# Mutations in an antibody Fv modelled against a DUF503 protein

The target was a DUF503 domain-containing protein from Deinococci.

Target sequence (residues cited without a prefix): MLGYIGTYTCRLEMPWVDNLKEKRALVRPVVERLKSRFPVSVARLDGLDSHDWEVIGAVTISSDPQWIEETLHKVAEFVAGNGEYRVTDETFDVLPLE

Starting Fv (heavy chain H: and light chain L:, each numbered sequentially): VH: QVQLVQSGAEVKKPGSSVKVSCKASGGSFRFYYLGWVRQAPGQGLEWMGVINLFYGDTDYPQRFQGRVTITADESTATAYMELRSLRSDDTAVYYCARAQNRGSVNGGFGYWGQGTLVTVSS VL: DIQMTQSPSSLSASVGDRVTITCRASDMIKFYLNWYQHKPGEAPKLLIYSADVLQTGVPSRFSGSGSGTDFTLTINNLQPEDFATYYCQQSYTLPLSFGGGTKVEIK

A model of the two together, with the target as the first chain:
């Protein structure tokens, strides 16, 4: 048994924002805190040049799928509680490597 | 698919208590808020309280504080709502509902049980 | 606690009409406002969350708007299946709270 990979993605929406600088000021702190506080790799996946939305994702690996589920739950909870945006289109997956 | 299946209708006397169950299937149980809502005849929807299934903490509106207890059993994927000191105006349909987002109530409640009629009469 | 005031309490409309329902919070709730449809004998159904995000499977004739304290649900091209009671609900702070409901009736 090799282990499991877990993924989390969501869409962040901030329709009151009308420029990239303001969007980055809302999104970047959340992404940087995810990278530093959780054992996950984080990427900006879509909407990087849009001023009012962005898709982000997080991924992790472990031999323990329950640990993955709990880790990504805490990621999702952090995203929902730590920014001025709407969270939509959440996806969550745990896949065996083997 | 996520399904919430509630226990059957109950008829109770004033002063007694009722415990309604809500069994979840088709998805992860413990990563979401679960709440209870009721509707008395001719009235609107009313929140009775919520539980964070991951941490176990609960929150109740002041009018139900002290009378309602929401609990959960992860091993059976079942939540419970107990309402004590029943009165005739507690006659209502009781619904359980699960939040659609992990760890947050902010995205609303996307999954609902079928409802449980509780009738309180002497 | 946050009270939600919904208006009108009822309205009559015909198939094809555009209807508008309003909801006001007693305190700032940003965009954390959800809309539900409820028909007798059925469980409530989430239509819109976060003020203007359409729930999966909900027809595009439904739309939401607003932020802060004032919110609106709009139903364009009203259909026979849309005759129901609609509730707003804030999810900004606990305890959660519903508006009083708006019954949309035929004619």
């Amino acid at each position: 048994m090799l282990g499991y990979i877990g993924t989390y993605t969501c869409r962040l929406e901030m329709p009151w924002v009308d420029n990239l600088k303001e969007k980055r000021a809302l999104v970047r702190p959340v992404v940087e805190r995810l990278k530093s506080r959780f054992p996950v790799s984080v990427a900006r996946l879509d909407g990087l040049d849009s001023h009012d939305w962005e898709v982000i994702g997080a991924v992790t690996i472990s031999s323990d799928p329950q640990w993955i589920e709990e880790t990504l739950h805490k990621v999702a909870e952090f995203v929902a509680g730590n920014g001025e945006y709407r969270v939509t289109d959440e996806t969550f997956d745990v896949l065996p490597l083997e | 698919q996520v399904q919430l299946v509630q226990s059957g209708a109950e008829v109770k006397k004033p002063g007694s208590s009722v415990k309604v169950s809500c069994k979840a299937s088709g998805g992860s149980f413990r990563f979401y808020y679960l709440g209870w809502v009721r509707q008395a005849p001719g009235q609107g929807l009313e929140w009775m309280g919520v539980i964070n299934l991951f941490y176990g903490d609960t929150d109740y509106p002041q009018r139900f504080q002290g009378r309602v207890t929401i609990t959960a059993d992860e091993s059976t994927a079942t939540a419970y709502m107990e309402l004590r000191s029943l009165r005739s105006d507690d006659t209502a349909v009781y619904y359980c509902a699960r939040a659609q987002n992990r760890g947050s109530v902010n995205g609303g409640f996307g999954y609902w049980g079928q409802g449980t009629l509780v009738t309180v009469s002497s | 606690d946050i009270q939600m005031t919904q208006s009108p309490s009822s309205l009559s409309a015909s198939v094809g009409d555009r209807v508008t329902i309003t909801c006001r919070a007693s305190d700032m709730i940003k965009f954390y406002l959800n809309w539900y449809q409820h028909k007798p004998g059925e469980a409530p159904k989430l239509l819109i969350y976060s003020a203007d995000v359409l729930q999966t499977g909900v027809p595009s004739r439904f739309s939401g708007s607003g932020s802060g304290t004032d919110f609106t649900l709009t139903i364009n091209n009203l259909q026979p299946e849309d005759f129901a009671t609609y509730y707003c609900q804030q999810s900004y702070t606990l305890p959660l709270s519903f508006g009083g409901g708006t019954k949309v009736e035929i004619k």

All structures and binding effects described here were predicted by computation, and none was measured in a laboratory.

## Mutant 1: H:R30V

Under H:R30V, predicted affinity for the target fell sharply. In CDR-H1, H:R30 had rested against the helical residue E70 and formed a salt bridge with it. With valine, the Fv could not be placed reliably. A short, uncharged side chain probably could not replace arginine against this acidic surface.

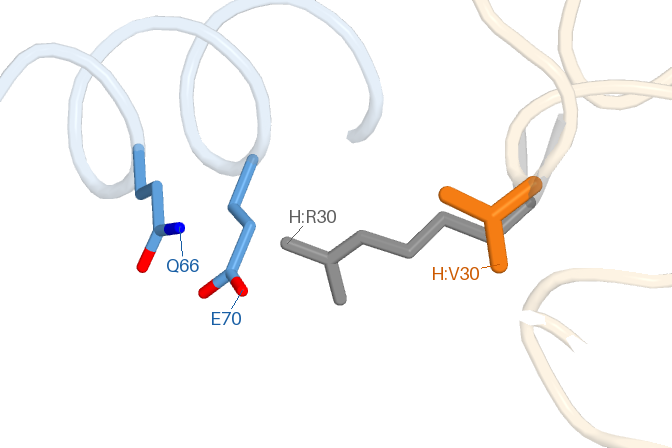
H:R30V beside Q66 and E70, with the old side chain in gray, the new one in orange and target residues in blue. The close-ups each come from a single predicted structure, whose polar contacts are dashed; the discussion ignores those that don't recur across predictions.

## Mutant 2: L:D52F

When L:D52F was examined, modelled binding was greatly diminished. The CDR-L2 aspartate had formed a salt bridge with R86 on a target strand, and the mutant gave no dependable complex. Loss of the charge pair was a likely cause, although the bulky ring may also have contributed.

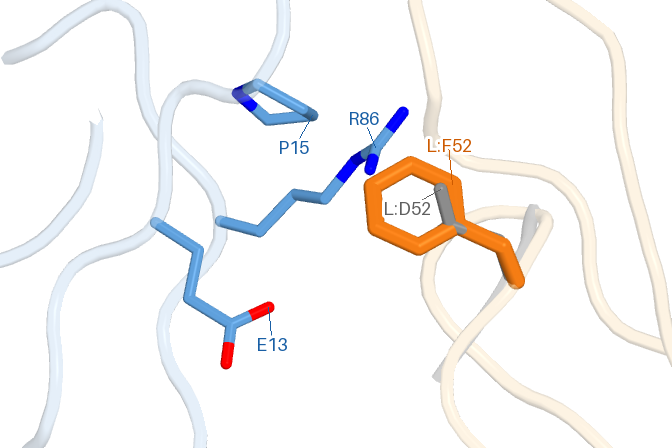
L:D52F overlaid on the earlier pose, near E13, P15 and R86.

## Mutant 3: H:G103L and L:Y49F

H:G103L and L:Y49F were evaluated together, and the prediction was strongly unfavorable. H:G103 in CDR-H3 had only grazed H73 and E77, while the framework residue L:Y49 lay against T88. No convincing binding mode emerged. Leucine may have crowded the helix, but its effect could not be separated from removal of the tyrosine hydroxyl.

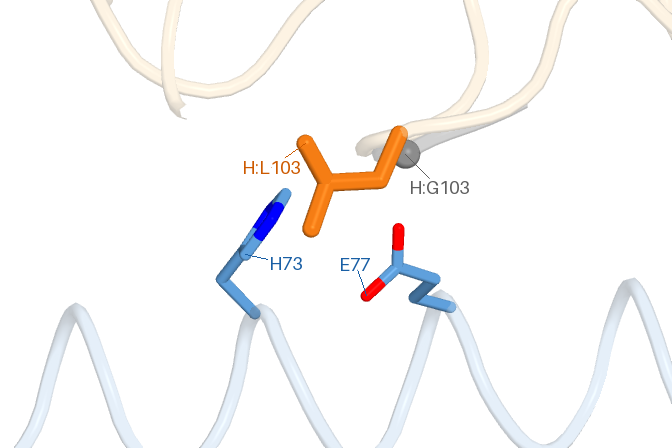
H:G103L overlaid on the earlier pose, near H73 and E77.

## Mutant 4: H:Y55R and L:V53T

Under H:Y55R and L:V53T, computed affinity dropped steeply. H:Y55 in CDR-H2 had hydrogen-bonded to E77, and L:V53 in CDR-L2 had contacted T88. Arginine could in principle pair with glutamate, and threonine resembles valine in shape, but the complex was too uncertain to show what either did.

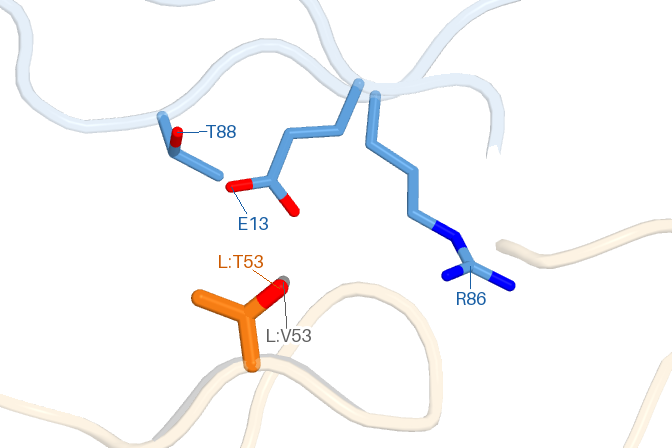
L:V53T overlaid on the earlier pose, near E13, R86 and T88.

## Mutant 5: H:R30Q and H:S104K

The pair H:R30Q and H:S104K greatly diminished predicted binding. Glutamine removed the charge that had paired with E70, while lysine lengthened a CDR-H3 residue that had only brushed A80. Either could have been responsible, and no reliable geometry was obtained. The starting design remained the running best.

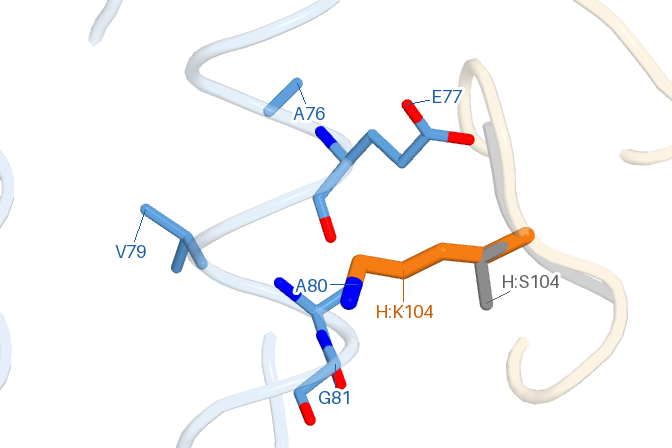
H:S104K overlaid on the earlier pose, near A76, E77 and A80.

## Mutant 6: H:R102I and L:Y92F

For H:R102I with L:Y92F, the predicted effect on binding was favorable, and both mutations entered the running best. In CDR-H3, H:R102 had leaned on F92 alone. Isoleucine nestled among Y8, H73, A76, E90 and F92 and made a backbone hydrogen bond to E90, suggesting that this largely hydrophobic patch suited a branched, nonpolar side chain.

Elsewhere, H:N101 gained a hydrogen bond to the V87 backbone, while H:R30 lost its salt bridge with E70. The CDR-L3 position L:92 made no stable target contact with either residue, so H:I102 was the more plausible contributor, although it was not tested alone.

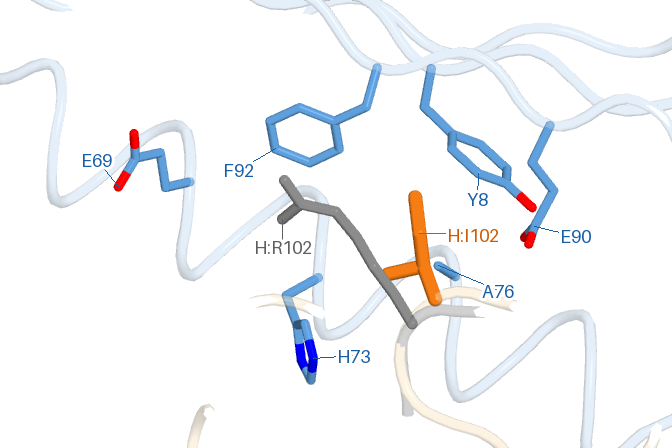
H:R102I among Y8, H73, A76, E90 and F92.

## Mutant 7: L:V53I

Under L:V53I, predicted affinity held roughly steady, and the running best was unchanged. Both valine and isoleucine lay against R86, so the extra carbon found no new partner. Among the shifts elsewhere, H:N106 gained a hydrogen bond to the A80 backbone and H:Y55 lost its bond to E77.

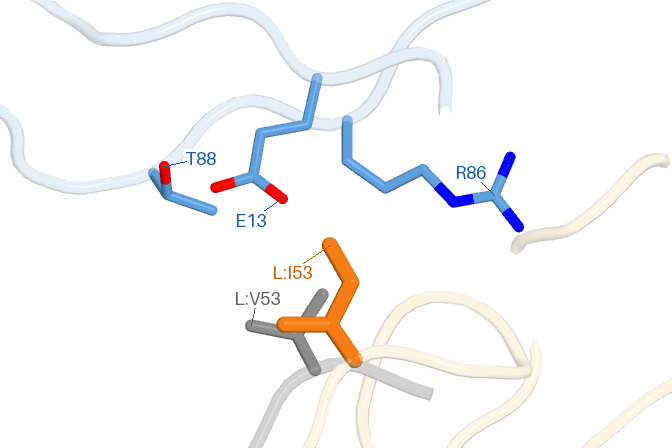
L:V53I beside E13, R86 and T88.

## Mutant 8: H:G103A and L:V53I

When H:G103A was combined with L:V53I, modelled binding was enhanced, and both were carried forward. Where glycine had scarcely reached the helix, alanine fitted against H73, A76 and E77. L:I53 stayed on R86, H:N106 again bonded to the A80 backbone, and H:Y55 moved from E77 to H73.

Because L:V53I alone had been neutral, the gain pointed to alanine. Its methyl group probably filled a shallow gap that may have been too small for the leucine of mutant 3.

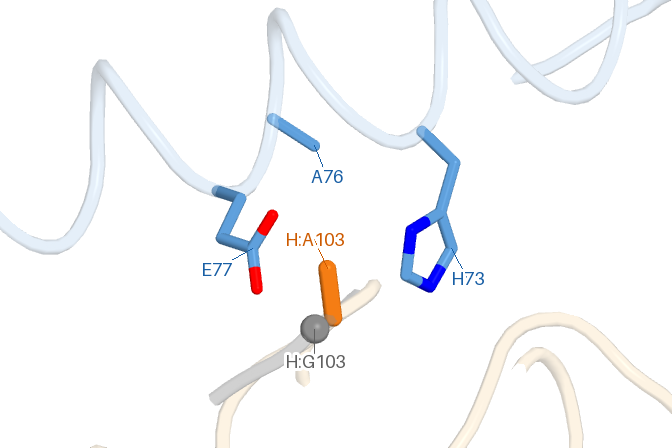
H:G103A beside H73, A76 and E77.

## Mutant 9: H:F54Y and H:I102L

H:F54Y and H:I102L were evaluated together, and the computed effect was unfavorable. In CDR-H2, tyrosine kept the contacts of H:F54 with E70 and H73 but lost E69. Leucine retained Y8, A76, F92 and the backbone bond to E90, yet no longer packed against E90, which also lost its hydrogen bond with H:N101. Either conservative change may have loosened the fit.

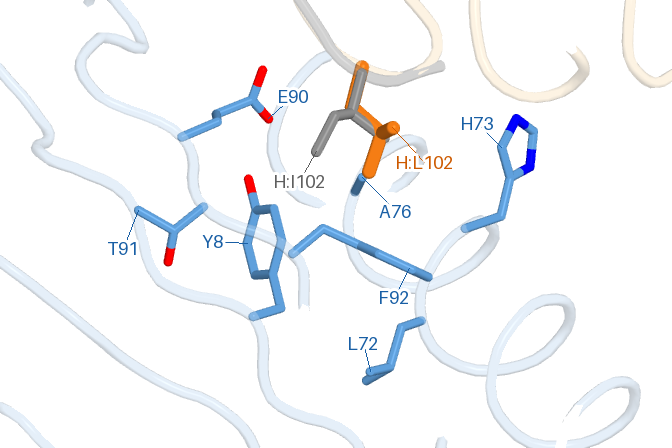
H:I102L among Y8, A76, E90 and F92.

## Mutant 10: H:N52L

Under H:N52L, expected affinity went down sharply. The CDR-H2 asparagine had made only glancing contact with H73. Leucine pressed against that residue, while H:A103 lost contact with A76. The new side chain may have disturbed the seating of CDR-H3, but these small changes did not explain the size of the drop.

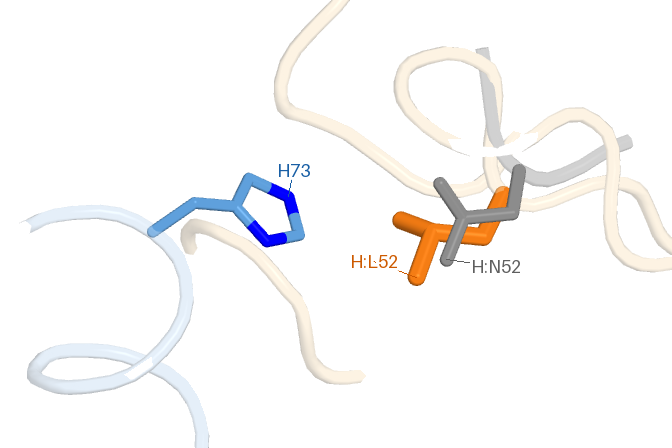
H:N52L beside H73.

## Mutant 11: H:F54Y and H:Y55S

Together, H:F54Y and H:Y55S diminished predicted binding. H:Y54 again touched E70 and H73 without reaching E69, and serine gave up the contact between H:Y55 and H73. The recurrence suggested that a ring hydroxyl was unhelpful at H:54, although neither mutant isolated it.

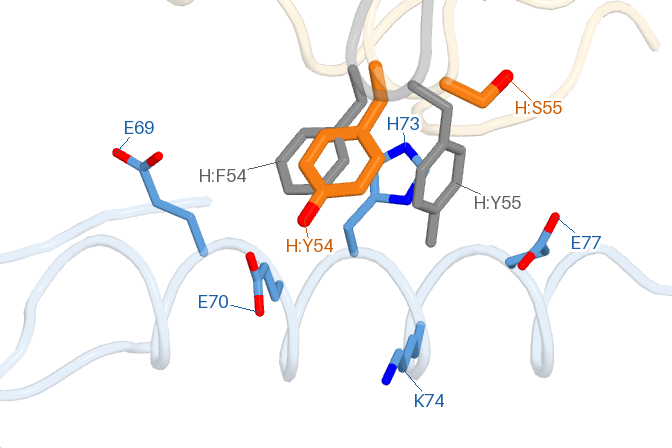
H:F54Y and H:Y55S near E69, E70, H73 and E77.

## Mutant 12: H:N101Q and H:I102V

For H:N101Q with H:I102V, the prediction was unfavorable. H:N101 had hydrogen-bonded to E90 and the V87 backbone, whereas the longer glutamine merely rested on V87. The smaller valine kept A76 and E90 but lost Y8 and F92. H:R30 also switched its salt bridge from E69 back to E70. Side-chain length probably mattered at one or both CDR-H3 positions.

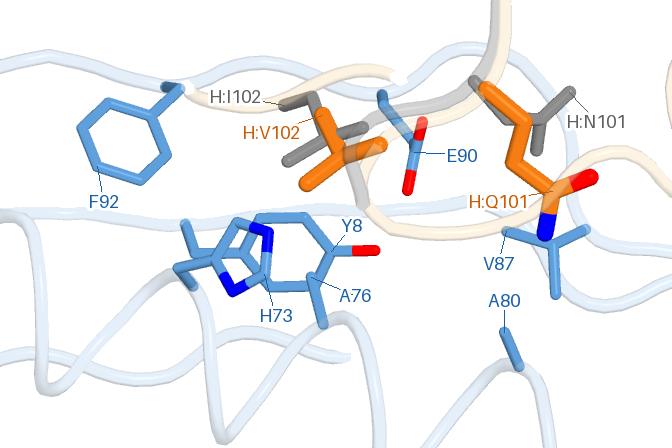
H:N101Q and H:I102V near Y8, A76, V87, E90 and F92.

## Mutant 13: H:F31Y

Under H:F31Y, predicted affinity went up, and this mutant became the running best. The CDR-H1 phenylalanine had lain against E69, H73 and F92. Tyrosine preserved the packing with E69 and F92 and added a hydrogen bond to E69 and a backbone hydrogen bond to H73. Its hydroxyl probably gave the carboxylate a partner without sacrificing the aromatic contact.

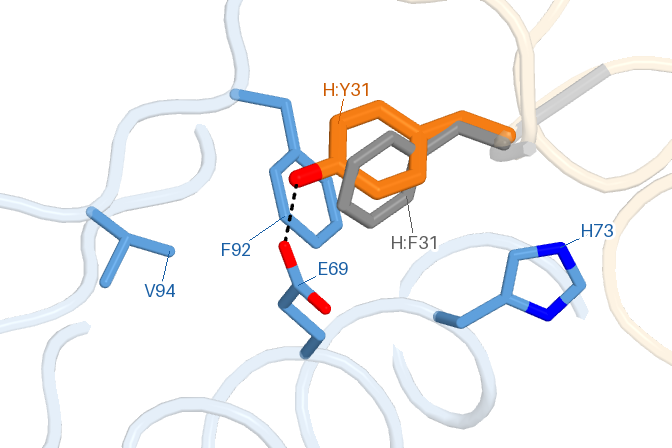
H:F31Y among E69, H73, F92 and V94.

## Mutant 14: H:F54N

When H:F54N was examined, computed binding was greatly diminished. Phenylalanine had spanned E69, E70 and H73, whereas asparagine reached only H73. Although charged, this face of the helix appeared to favor a broad nonpolar ring, which can cover the carbon portions of glutamate side chains.

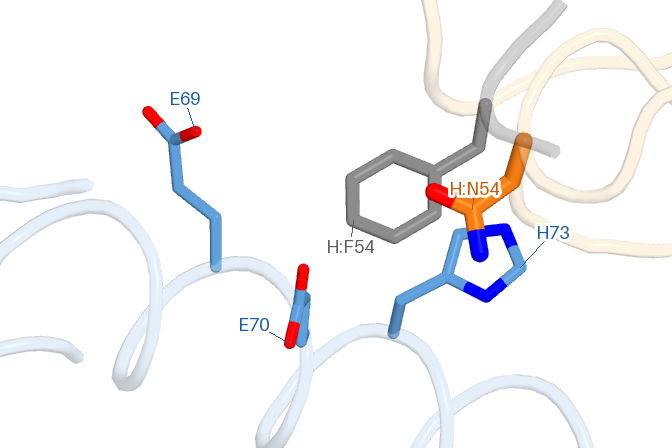
H:F54N beside E69, E70 and H73.

## Mutant 15: H:Y31R and H:F54V

H:Y31R and H:F54V were evaluated as a pair, and the prediction was strongly unfavorable. Arginine replaced the tyrosine hydrogen bond to E69 with a salt bridge and bonded to the F92 backbone, but H:R30 lost its own bridge to E69. Valine, like asparagine before it, touched only H73. The mutant seemingly traded one charge pair for another while surrendering two aromatic rings.

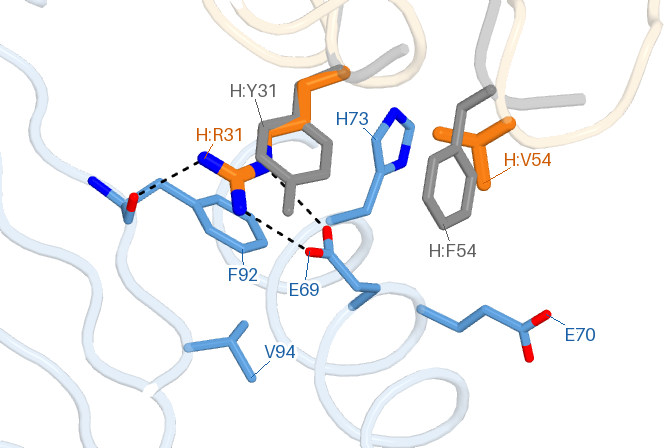
H:Y31R and H:F54V near E69, E70, H73 and F92.

## Mutant 16: H:Y55E

Under H:Y55E, modelled affinity stayed about level, and the mutation was not retained. Glutamate gave up the tyrosine contact with H73 and brought a negative charge close to E77. That neither change carried a clear cost suggested that H:55 contributed little in this design.

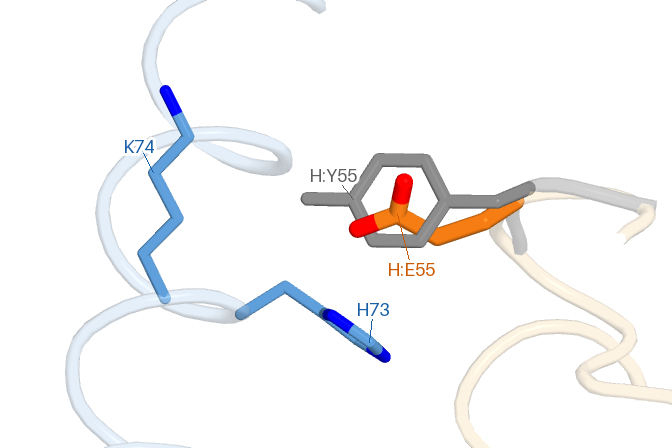
H:Y55E beside H73 and K74.

## Mutant 17: H:I102E and H:N106V

The combination of H:I102E and H:N106V severely diminished predicted binding. H:I102 had sat against A76, E90 and F92, and H:N106 in CDR-H3 had bonded to the A80 backbone. The mutant could not be positioned with confidence. Glutamate would probably be unwelcome in a nonpolar site beside E90, and the valine side chain cannot form hydrogen bonds, so either could have contributed.

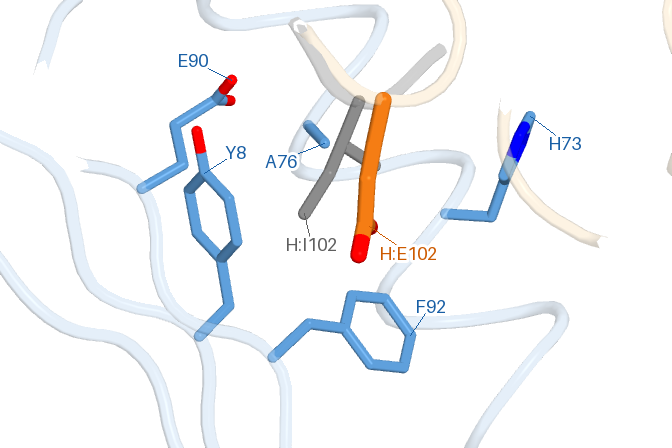
H:I102E overlaid on the earlier pose, near Y8, A76, E90 and F92.

## Mutant 18: H:Y31S and H:N101D

For H:Y31S with H:N101D, the computed effect was strongly unfavorable. Serine lost the contacts with E69 and F92 and only skimmed H73. Aspartate lost the hydrogen bonds to V87 and E90 and placed a like charge near E90. The H:R30 salt bridge to E69 also disappeared. Lost packing and repulsion were both plausible causes.

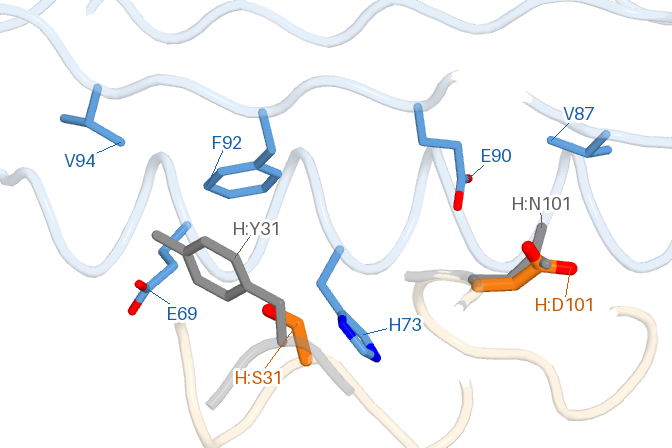
H:Y31S and H:N101D near E69, H73, V87, E90 and F92.

## Final design and target preferences

The overall best was mutant 13, which carried H:F31Y, H:R102I, H:G103A, L:V53I and L:Y92F. It was predicted to bind far better than the starting design, with moderate confidence in the modelled interface.

Final sequence: VH: QVQLVQSGAEVKKPGSSVKVSCKASGGSFRYYYLGWVRQAPGQGLEWMGVINLFYGDTDYPQRFQGRVTITADESTATAYMELRSLRSDDTAVYYCARAQNIASVNGGFGYWGQGTLVTVSS VL: DIQMTQSPSSLSASVGDRVTITCRASDMIKFYLNWYQHKPGEAPKLLIYSADILQTGVPSRFSGSGSGTDFTLTINNLQPEDFATYYCQQSFTLPLSFGGGTKVEIK

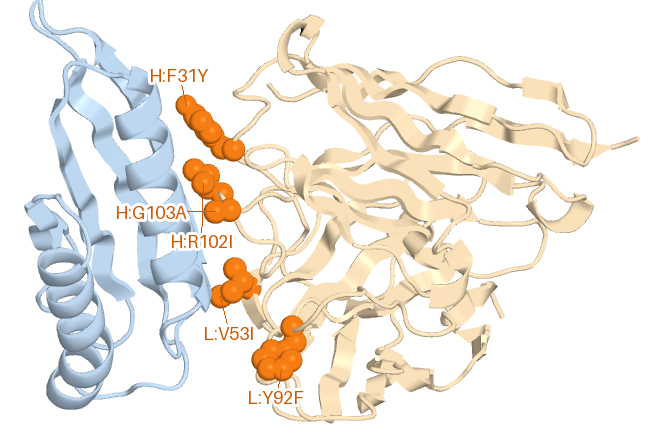
The final complex, with the target in pale blue, the binder in pale orange and side chains that differ from the start as orange spheres.

Along the target helix, the predictions favored arginine at H:30 near E69 and E70, tyrosine at H:31 to combine packing with a bond to E69, and phenylalanine at H:54 across E69, E70 and H73. In CDR-H3 they favored a small methyl group at H:103 and, on the evidence of paired mutations, isoleucine at H:102 against A76 and F92, with hydrogen-bonding asparagines at H:101 and H:106. On the light chain, they favored an acid at L:52 to pair with R86, while L:F31, L:Y49, L:S50 and L:I53 supplied further contacts between E84 and T88.

The predictions tolerated glutamate at H:55 and either valine or isoleucine at L:53. They argued against replacing the charges at H:30 or L:52 with nonpolar residues, removing the ring at H:54 and placing leucine at H:52. Less directly, they also disfavored bulk at H:103 and acidic residues at H:101 or H:102, next to E90.